# Minibinder mutations against a putative TrmH-family RNA methyltransferase

The target was the putative RNA methyltransferase, TrmH family, from Carsonella ruddii.

Target sequence: MFFLNKFFFLKILNKKKISFKKKFFVVLYFLTNYGNILSCIRTCFIFNIYCIIKKKINESFINFNNFLKINKIYFFLKNNKKNYLLISLSINSFLSILNFNLKKKTIILIGNEKKSLNKKFFLLSDIILKIKTYCKKSLNVNVVNGICLFKLLKYDL

Starting binder: DEDDDDDDKEDDLDDSDDDFLHSPSFSKLFSKFRKYRRKKYKKYFGKNGQRYFEPTEKLLKKLFKQ

A model of the two together, with the target as the first chain:
């Protein structure tokens, strides 16, 4: 076993000298469908938001530049929680996204909830929100992404 | 040395994550996370933090049967 790289989002972004928002970023952890990955990255780009994706994702088809590939996403989140509030989503949450306003640095964890993995990320989360809907059918991941970005980013100040 | 993963559930191969959930004293670990969250809510939300902390804590206790 050897040490994996640990790094902080702010250090990376400052080094790149790009104009993407530093107060927010999105982590796309559970995505394996490249169409969903591309659409989420595009949505984030339009909102001027940087994305984190798994290192194993082949980026040759991605023609946007607002992403960073990370191998150990759990450790990345744990390290960045010192400066950011970690928000995840669950349909079982008692707290609707509609009732939540945030003016602090935020990490938004987006992905499908597969039964094999998600508990550790919920325990790591500071806040767990739901997107209240009329029925229990799941929303497309990029629809979830768009709702979260639109509601949580006050881009029209 | 580790070119492992193509189209499966390799997302579960983050070794540090599994160690975390299998701790013999998980109840103590859960309490440490709760204490940390409470401090963070007070820092970020002040007196309004309870309205956000309690619903999240309720869900977590249910998920982990604590």
């Amino acid at each position: 076993m050897f040490f994996l790289n640990k790094f902080f989002f702010l250090k990376i972004l400052n080094k790149k000298k790009i104009s993407f928002k530093k107060k927010f970023f999105v982590v796309l952890y559970f995505l394996t469908n490249y169409g969903n990955i591309l659409s989420c990255i595009r949505t984030c780009f339009i909102f001027n938001i940087y994305c984190i994706i798994k290192k194993k994702i082949n980026e040759s088809f991605i023609n946007f530049n607002n992403f960073l590939k990370i191998n150990k996403i759990y450790f990345f989140l744990k390290n960045n929680k010192k400066n950011y509030l970690l928000i995840s989503l669950s349909i079982n949450s008692f707290l609707s996204i509609l009732n939540f306003n945030l003016k602090k640095k935020t990490i938004i964890l987006i992905g499908n909830e597969k039964k094999s993995l998600n508990k550790k990320f919920f325990l790591l989360s500071d806040i767990i929100l739901k997107i209240k809907t009329y029925c229990k059918k799941s929303l497309n991941v990029n629809v979830v992404n768009g709702i979260c970005l639109f509601k949580l980013l006050k881009y029209d100040l | 040395d580790e070119d492992d993963d193509d189209d499966d559930k390799e997302d579960d191969l983050d070794d540090s994550d599994d160690d975390f959930l299998h701790s013999p004293s998980f109840s103590k670990l859960f309490s440490k996370f709760r204490k940390y969250r409470r401090k963070k809510y007070k820092k970020y939300f002040g007196k309004n933090g309870q309205r956000y902390f309690e619903p999240t804590e309720k869900l977590l206790k249910k998920l982990f049967k604590q």

All structures and binding effects here were computed, and only experiments could confirm them.

## 1. D15A+D17S+Y44I

Binder D15 (helix 1) had no stable partner, loop residue D17 formed a salt bridge with target K120, and Y44 (helix 3) lay against target L85 and K104. Predicted binding was about unchanged, and the starting binder remained the working design. The binder shifted, the bridge disappeared and I44 kept only K104, suggesting that the lost contacts mattered little.

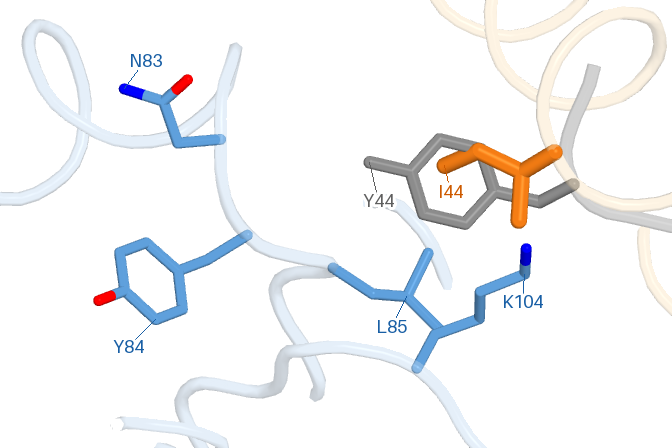
Y44I near target L85 and K104, with the old side chain gray, the new one orange and target residues blue. Throughout, dashed lines are the polar contacts of just the one model drawn; the text follows the consensus of the predictions, so the two can differ.

## 2. Y36Q+Y52M

Binder Y36 (helix 3) rested on target K81, and Y52 (helix 4) on target L95 and F100. The mutant came out level in the prediction and was not kept. In a shifted pose, Q36 only grazed K81, while M52 retained both partners. A flexible hydrophobic chain could apparently stand in for the ring at 52.

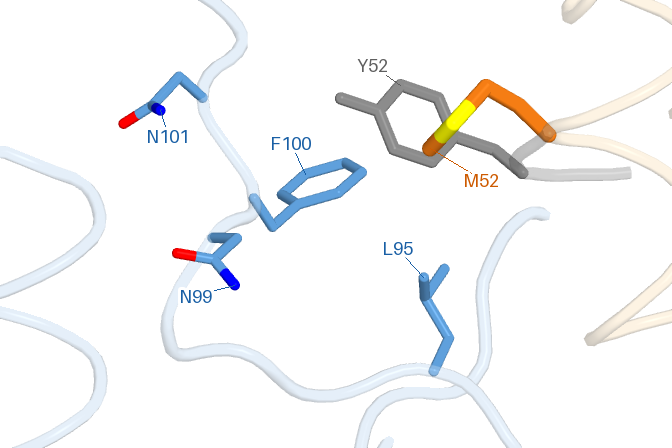
Y52M beside target L95 and F100.

## 3. K40E+L60E

Binder K40 (helix 3) hydrogen-bonded to the backbone of target K81 and Y84, touched L85 and formed a salt bridge with D126. Binder L60 (helix 4) sat against target F122 and I128. The mutant was far less likely to bind, by the model, and was dropped. It could not be placed reliably. Either mutation could have been responsible: one would put an acid beside D126, the other a charge on a hydrophobic patch.

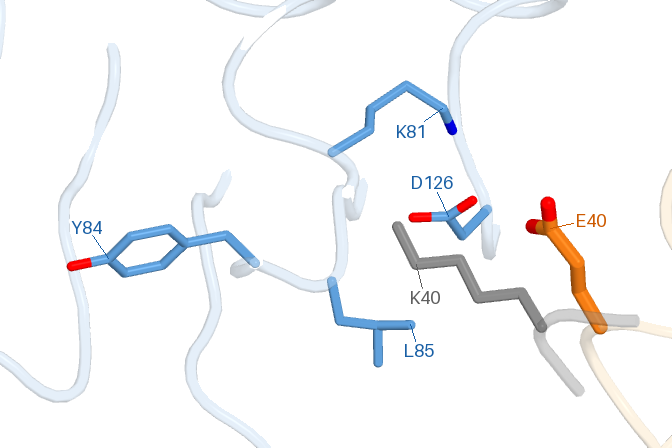
K40E with target K81, Y84, L85 and D126.

## 4. D14F+K40I

Binder D14 (helix 1) paired with target K72, and K40 held its polar network around target D126. Predicted binding was much weaker, so the working design stood. The binder moved, F14 found no partner, and I40 made only nonpolar contact with target L85, D126 and I127. Isoleucine cannot replace lysine's charge or side-chain hydrogen bonds, a plausible cause, although the D14 bridge vanished too.

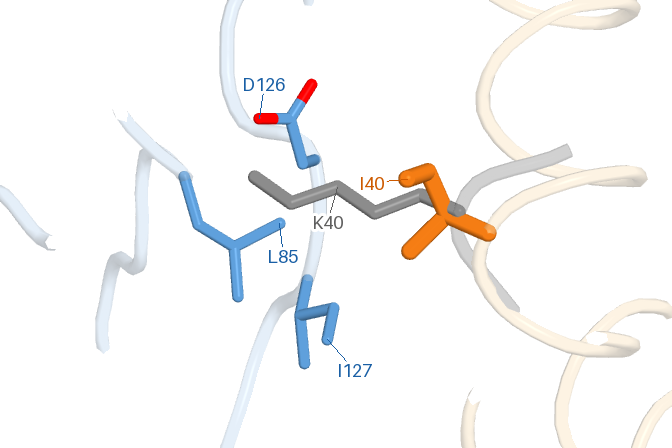
K40I near target L85, D126 and I127, with the old binder laid onto the new pose.

## 5. D12R+Y36H+Y41A

Binder D12 (helix 1) brushed target L117. In helix 3, Y36 touched target K81, while Y41 lay against target D126 and I127 and hydrogen-bonded to the D126 backbone. The mutant was superior by the score and became the working design. None of the new side chains held a steady contact, but the binder resettled, with its L63 reaching target K119 and its L21 leaving target K120. Removing bulky tyrosines may have eased the fit, but the contacts did not explain the gain.

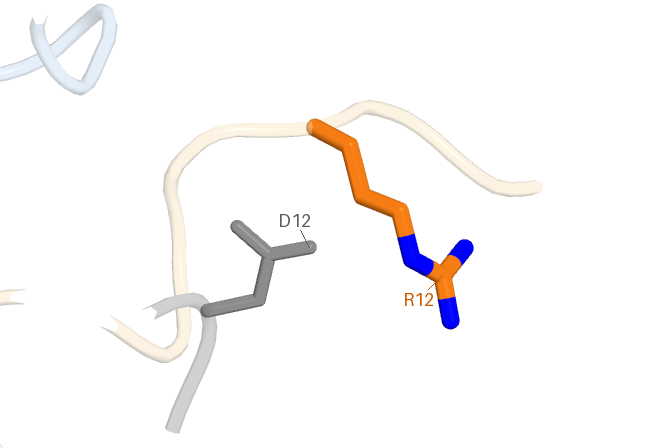
D12R, with the old binder laid onto the new pose and no target residue close enough to draw.

## 6. F26G+R37H

In binder helix 3, F26 touched target L123, while R37 hydrogen-bonded to the L123 backbone and lay along target D126. The pair was expected to hurt greatly and was discarded. No dependable pose emerged. Histidine probably lacked arginine's reach to the backbone, and glycine may also have loosened the helix.

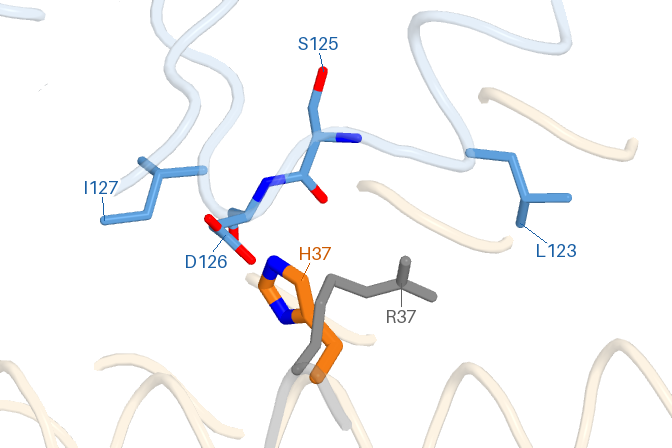
R37H near target L123, S125 and D126, with the mutant laid onto the earlier pose.

## 7. D3L+P55Y+F64K

Binder D3, in the N-terminal loop, formed a salt bridge with target K72. In helix 4, P55 touched target F94, and F64 lay against target K119 and L123. The mutant came out far behind in the prediction and was rejected. With the binder displaced, L3 merely skimmed target T32, Y55 reached F94 and L95, and K64 had no partner. Binder T56 also lost its hydrogen bond to the target I128 backbone. Trading a hydrophobic ring for a charge at 64 was a likely contributor, though not isolated.

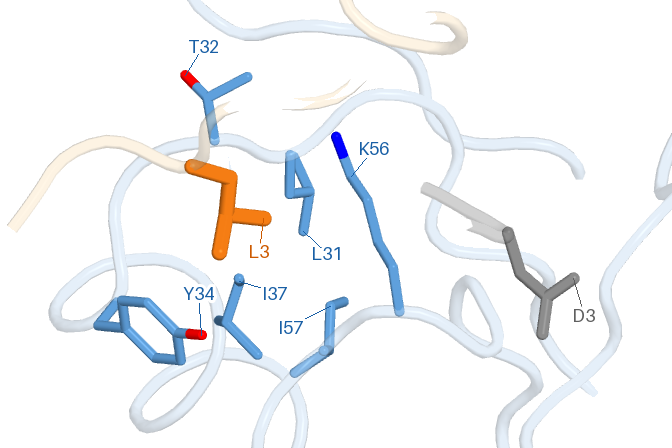
D3L near target L31, T32 and Y34, with the old binder laid onto the new pose.

## 8. P55K+L59F

In binder helix 4, P55 touched target F94, and L59 nestled among target N92, S93, F94 and I128. The score hardly moved, and the working design was retained. K55 lay against F94 and L95, while F59 added target S90 and F122 to leucine's partners. The site seemed roomy enough for a ring, but the extra contact brought no net benefit.

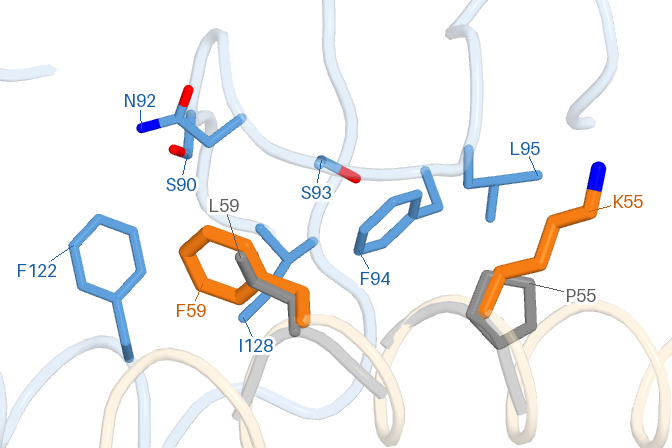
L59F and P55K with target S90, N92, S93, F94, L95, F122 and I128.

## 9. E10Y+Y44M

Binder E10 (helix 1) made a backbone hydrogen bond with target N118, and Y44 (helix 3) covered target L85 and K104. Predicted binding stayed about the same, and neither mutation was kept. Y10 met target Y74 and K120, while M44 preserved both contacts and added a backbone hydrogen bond with K104. These gains may have been offset as the binder moved and its F45 left target F100.

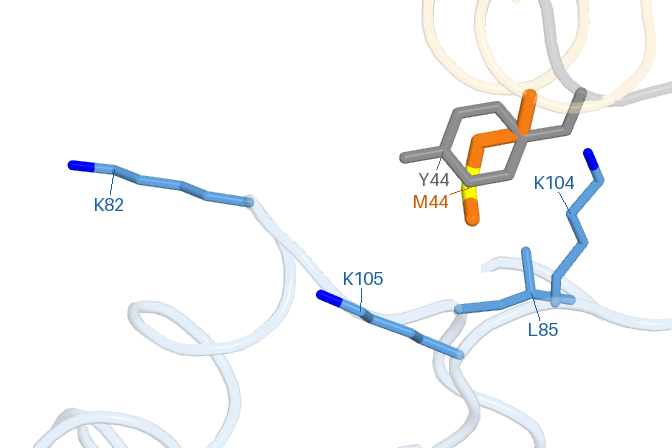
Y44M beside target L85 and K104.

## 10. D7W+F45V+F64Y

Binder D7 (helix 1) formed a salt bridge with target K54, F45 (helix 3) sat among target L85, F100, L102 and I127, and F64 (helix 4) touched target K119 and L123. The mutant was far inferior by the score and was set aside. Its placement was uncertain, leaving no contacts to read. Valine may have underfilled the hydrophobic site at 45, though the bulky tryptophan or tyrosine's hydroxyl could also have interfered.

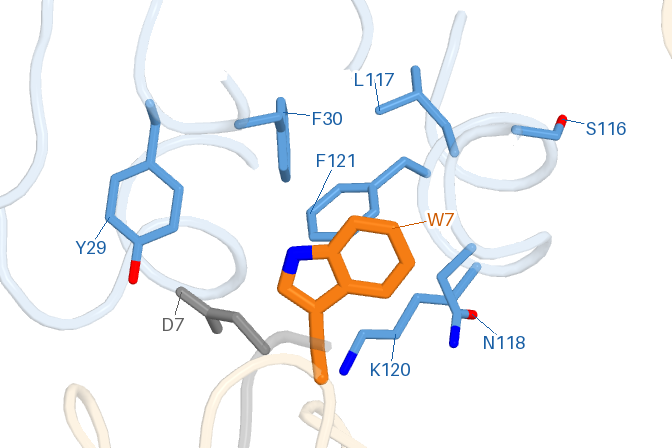
D7W with target Y29, F30, N118 and K120.

## 11. D8A+K40Q+L60F

Binder D8 (helix 1) had no lasting contact, K40 (helix 3) bridged to target D126, and L60 (helix 4) met target F122 and I128. Predicted binding was weaker, and the mutant was not adopted. Q40 kept the hydrogen bonds to the target K81 and Y84 backbone but offered D126 only a neutral hydrogen bond. F60 added target L123, while binder T56 came away from I128 in the altered pose. Either the missing charge or crowding by the ring could have explained the loss.

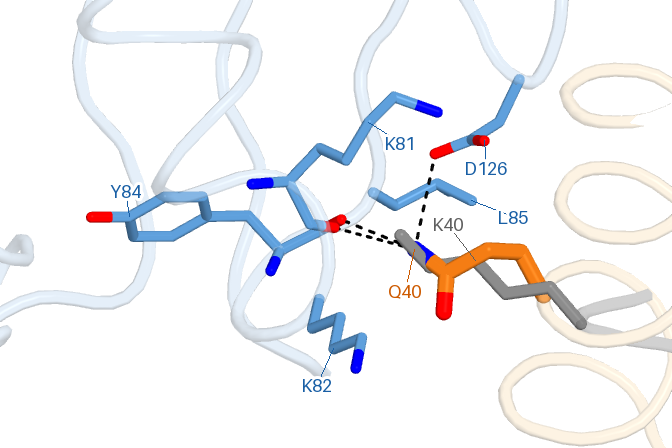
K40Q with target K81, Y84, L85 and D126.

## 12. F26S+A41L

In binder helix 3, F26 touched target L123, and A41 had no steady partner. The mutant came out ahead in the prediction and became the working design. S26 gave up its contact, while L41 reached target I127. As the binder adjusted, its R37 gained a hydrogen bond to the target S125 backbone, and its D4 a salt bridge with target K55. Leucine may have suited I127 by supplying hydrophobic surface without tyrosine's bulk, but its effect was not separated from that of F26S.

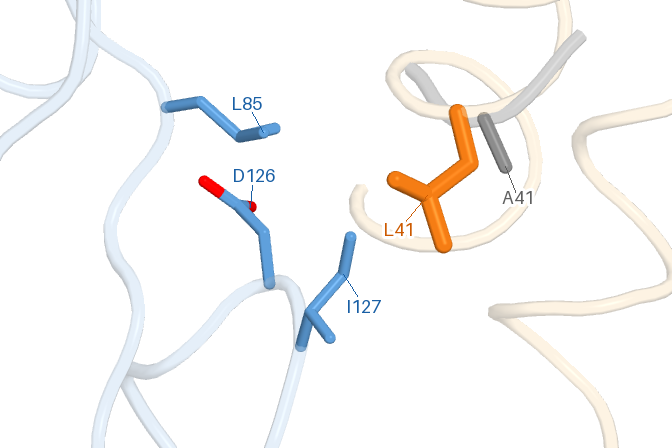
A41L near target L85, D126 and I127.

## 13. R37H+R51L

Binder R37 (helix 3) hydrogen-bonded to the backbone of target L123 and S125, whereas R51 (helix 4) only brushed target L95. By the model, the mutant was much less likely to bind, and it was dropped. Again there was no trustworthy pose. R37H had now accompanied a large loss alongside two different mutations, which pointed to a need for arginine's long, hydrogen-bonding side chain.

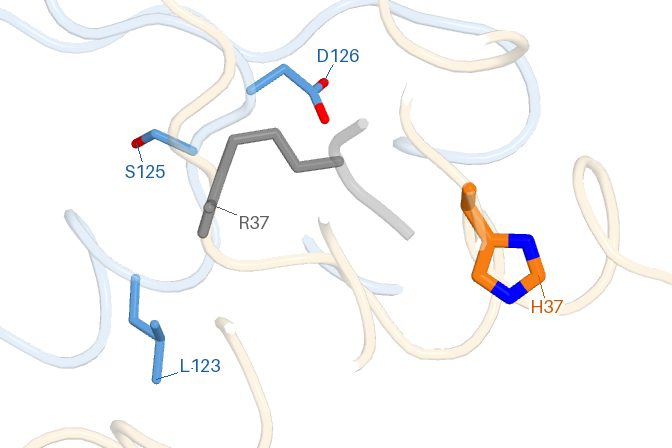
R37H near target L123, S125 and D126, with the mutant laid onto the earlier pose.

## 14. F20E+L59F

Binder F20 (helix 2) grazed target L123, and L59 (helix 4) lay among target N92, S93, F94 and I128. The pair was expected neither to help nor to hurt, and was not carried forward. E20 had no partner, and F59 again extended to target S90 and F122. Leucine apparently already covered that site adequately.

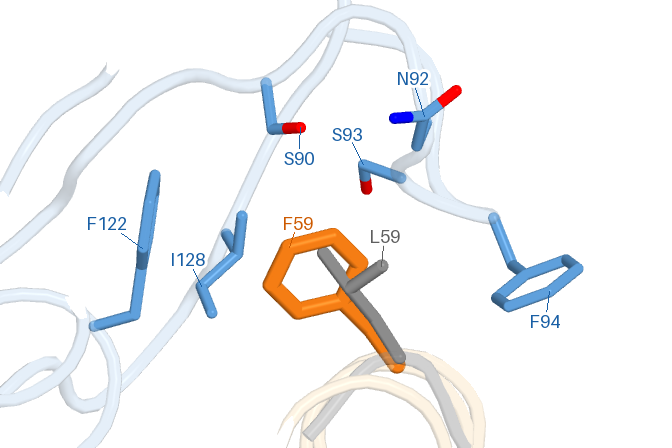
L59F among target S90, N92, S93, F94, F122 and I128.

## 15. R12E+F20E+Y44I

Binder R12 (helix 1) had no stable contact, F20 (helix 2) skimmed target L123, and Y44 (helix 3) touched target L85 and K104. The mutant was comparable by the score, so the working design stayed. Neither glutamate engaged the target, and I44 kept only K104. Tolerance of the charge reversal at 12 suggested that arginine had not driven the gain in mutant 5.

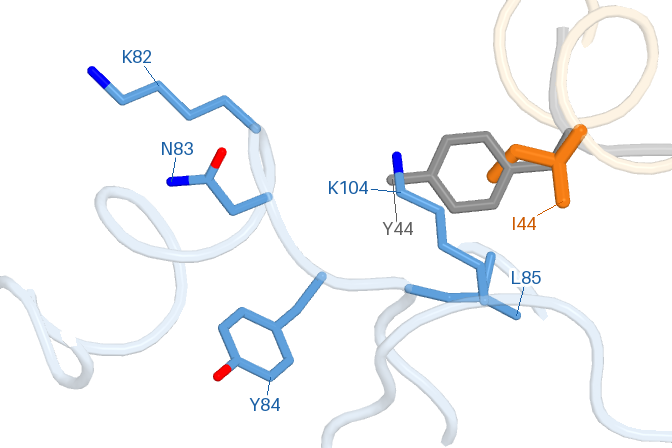
Y44I near target L85 and K104.

## 16. D7A+D15A

In binder helix 1, D7 now formed a salt bridge with target K72, and D15 made a backbone hydrogen bond with target N118. Predicted binding was essentially the same, and the mutations were not kept. Neither alanine held a contact, and the bridge from binder D4 to target K55 also went. The acidic N-terminal stretch had changed partners between models, so its individual bridges were probably loose and dispensable.

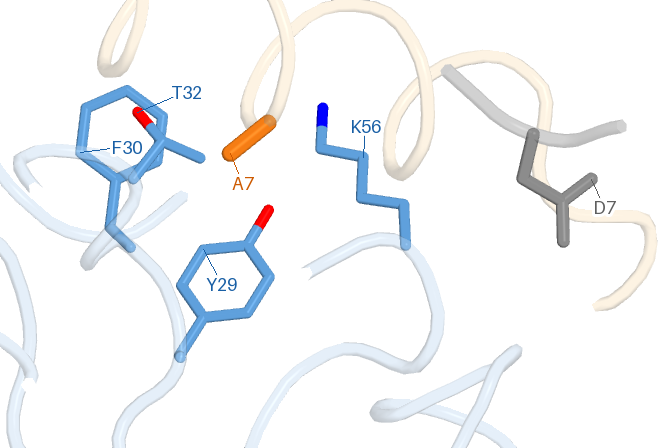
D7A near target Y29, F30, T32 and K56, with the old binder laid onto the new pose.

## 17. F20E+Y44I+P55K

Binder F20 (helix 2) lightly touched target L123, Y44 (helix 3) met target L85 and K104, and P55 (helix 4) met target F94 and L95. The prediction put the mutant level with the working design, which was retained. In a shifted pose, E20 formed a salt bridge with target K78, I44 kept K104, and K55 added a hydrogen bond to the F94 backbone. The new polar contacts may have been too exposed to water to add much.

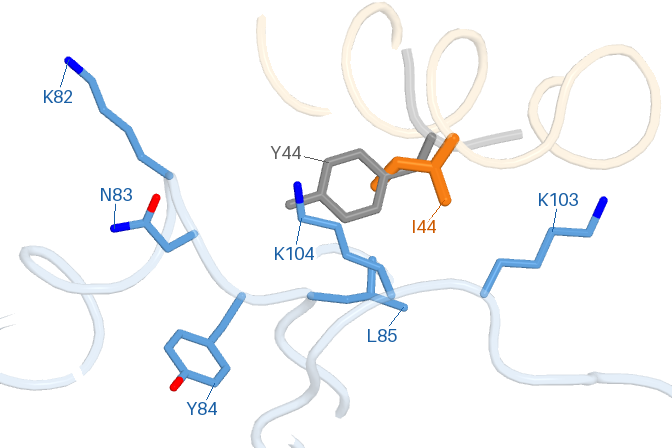
Y44I beside target Y84, L85 and K104.

## 18. D11Y+F45Q+F64M

Binder D11 (helix 1) paired with target K54, F45 (helix 3) lay against target L85 and F100, and F64 (helix 4) against target K119 and L123. Predicted binding was far weaker, and the mutant was discarded. The binder moved, Y11 only brushed target K56 and N71, and neither Q45 nor M64 held a contact. Losing both phenylalanines probably cost important hydrophobic packing, though their separate shares were unknown.

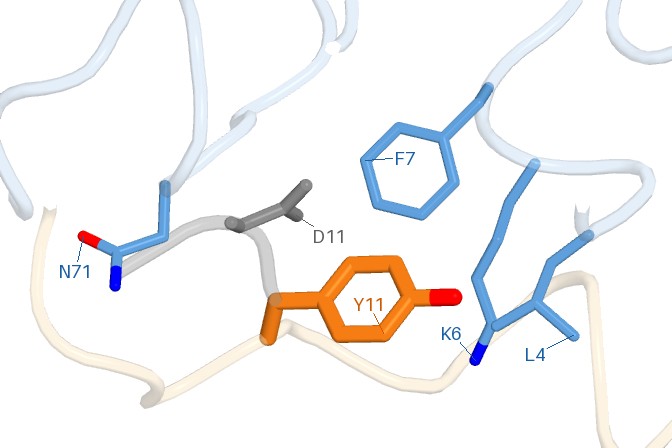
D11Y near target L4, K6, F7 and N71, with the old binder laid onto the new pose.

## The final design and what the predictions favored

Mutant 12 was the best overall, carrying D12R+F26S+Y36H+Y41L relative to the start. It was far superior to the starting binder by the score, and its interface was predicted with confidence.

Final binder: DEDDDDDDKEDRLDDSDDDFLHSPSSSKLFSKFRKHRRKKLKKYFGKNGQRYFEPTEKLLKKLFKQ

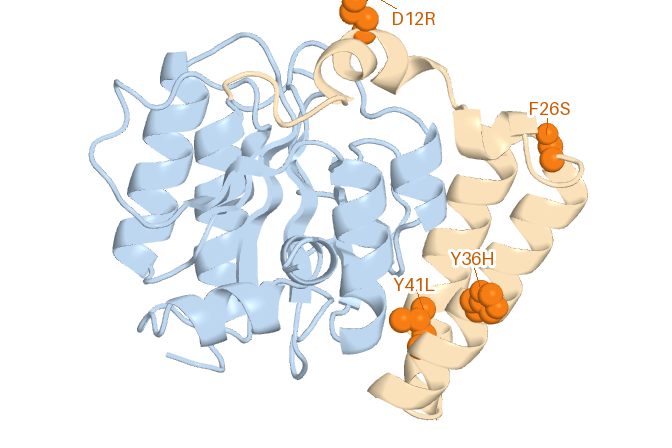
The final complex, with the target pale blue, the binder pale orange and side chains that differ from the start as orange spheres.

The predictions favored a binder whose helices 3 and 4 covered the target's hydrophobic surface. Binder F30, F33 and F64 gathered around target L123, F45 met L85 and F100, L41 met I127, and L59, L60 and L63 spanned F94, F122 and I128. Every mutant replacing F45 or F64 fell far behind, and both replacing L60 fell behind, always with other mutations present. Phenylalanine at 45 and 64 and leucine at 60 were therefore the safest choices.

Around target D126, the predictions favored long, positively charged side chains: binder R37 for the backbone of target L123 and S125, and K40 for the D126 carboxylate and the backbone of K81 and Y84. Histidine at 37 and acidic or neutral residues at 40 appeared only in inferior mutants and were best avoided.

Elsewhere there was latitude. Binder position 44 accepted isoleucine or methionine, 52 methionine, 55 lysine and 59 phenylalanine, all without predicted gain. The rings at 20, 26 and 36 and several N-terminal acids appeared dispensable. Overall, the predictions favored preserving the hydrophobic core and its two basic anchors over simply adding contacts.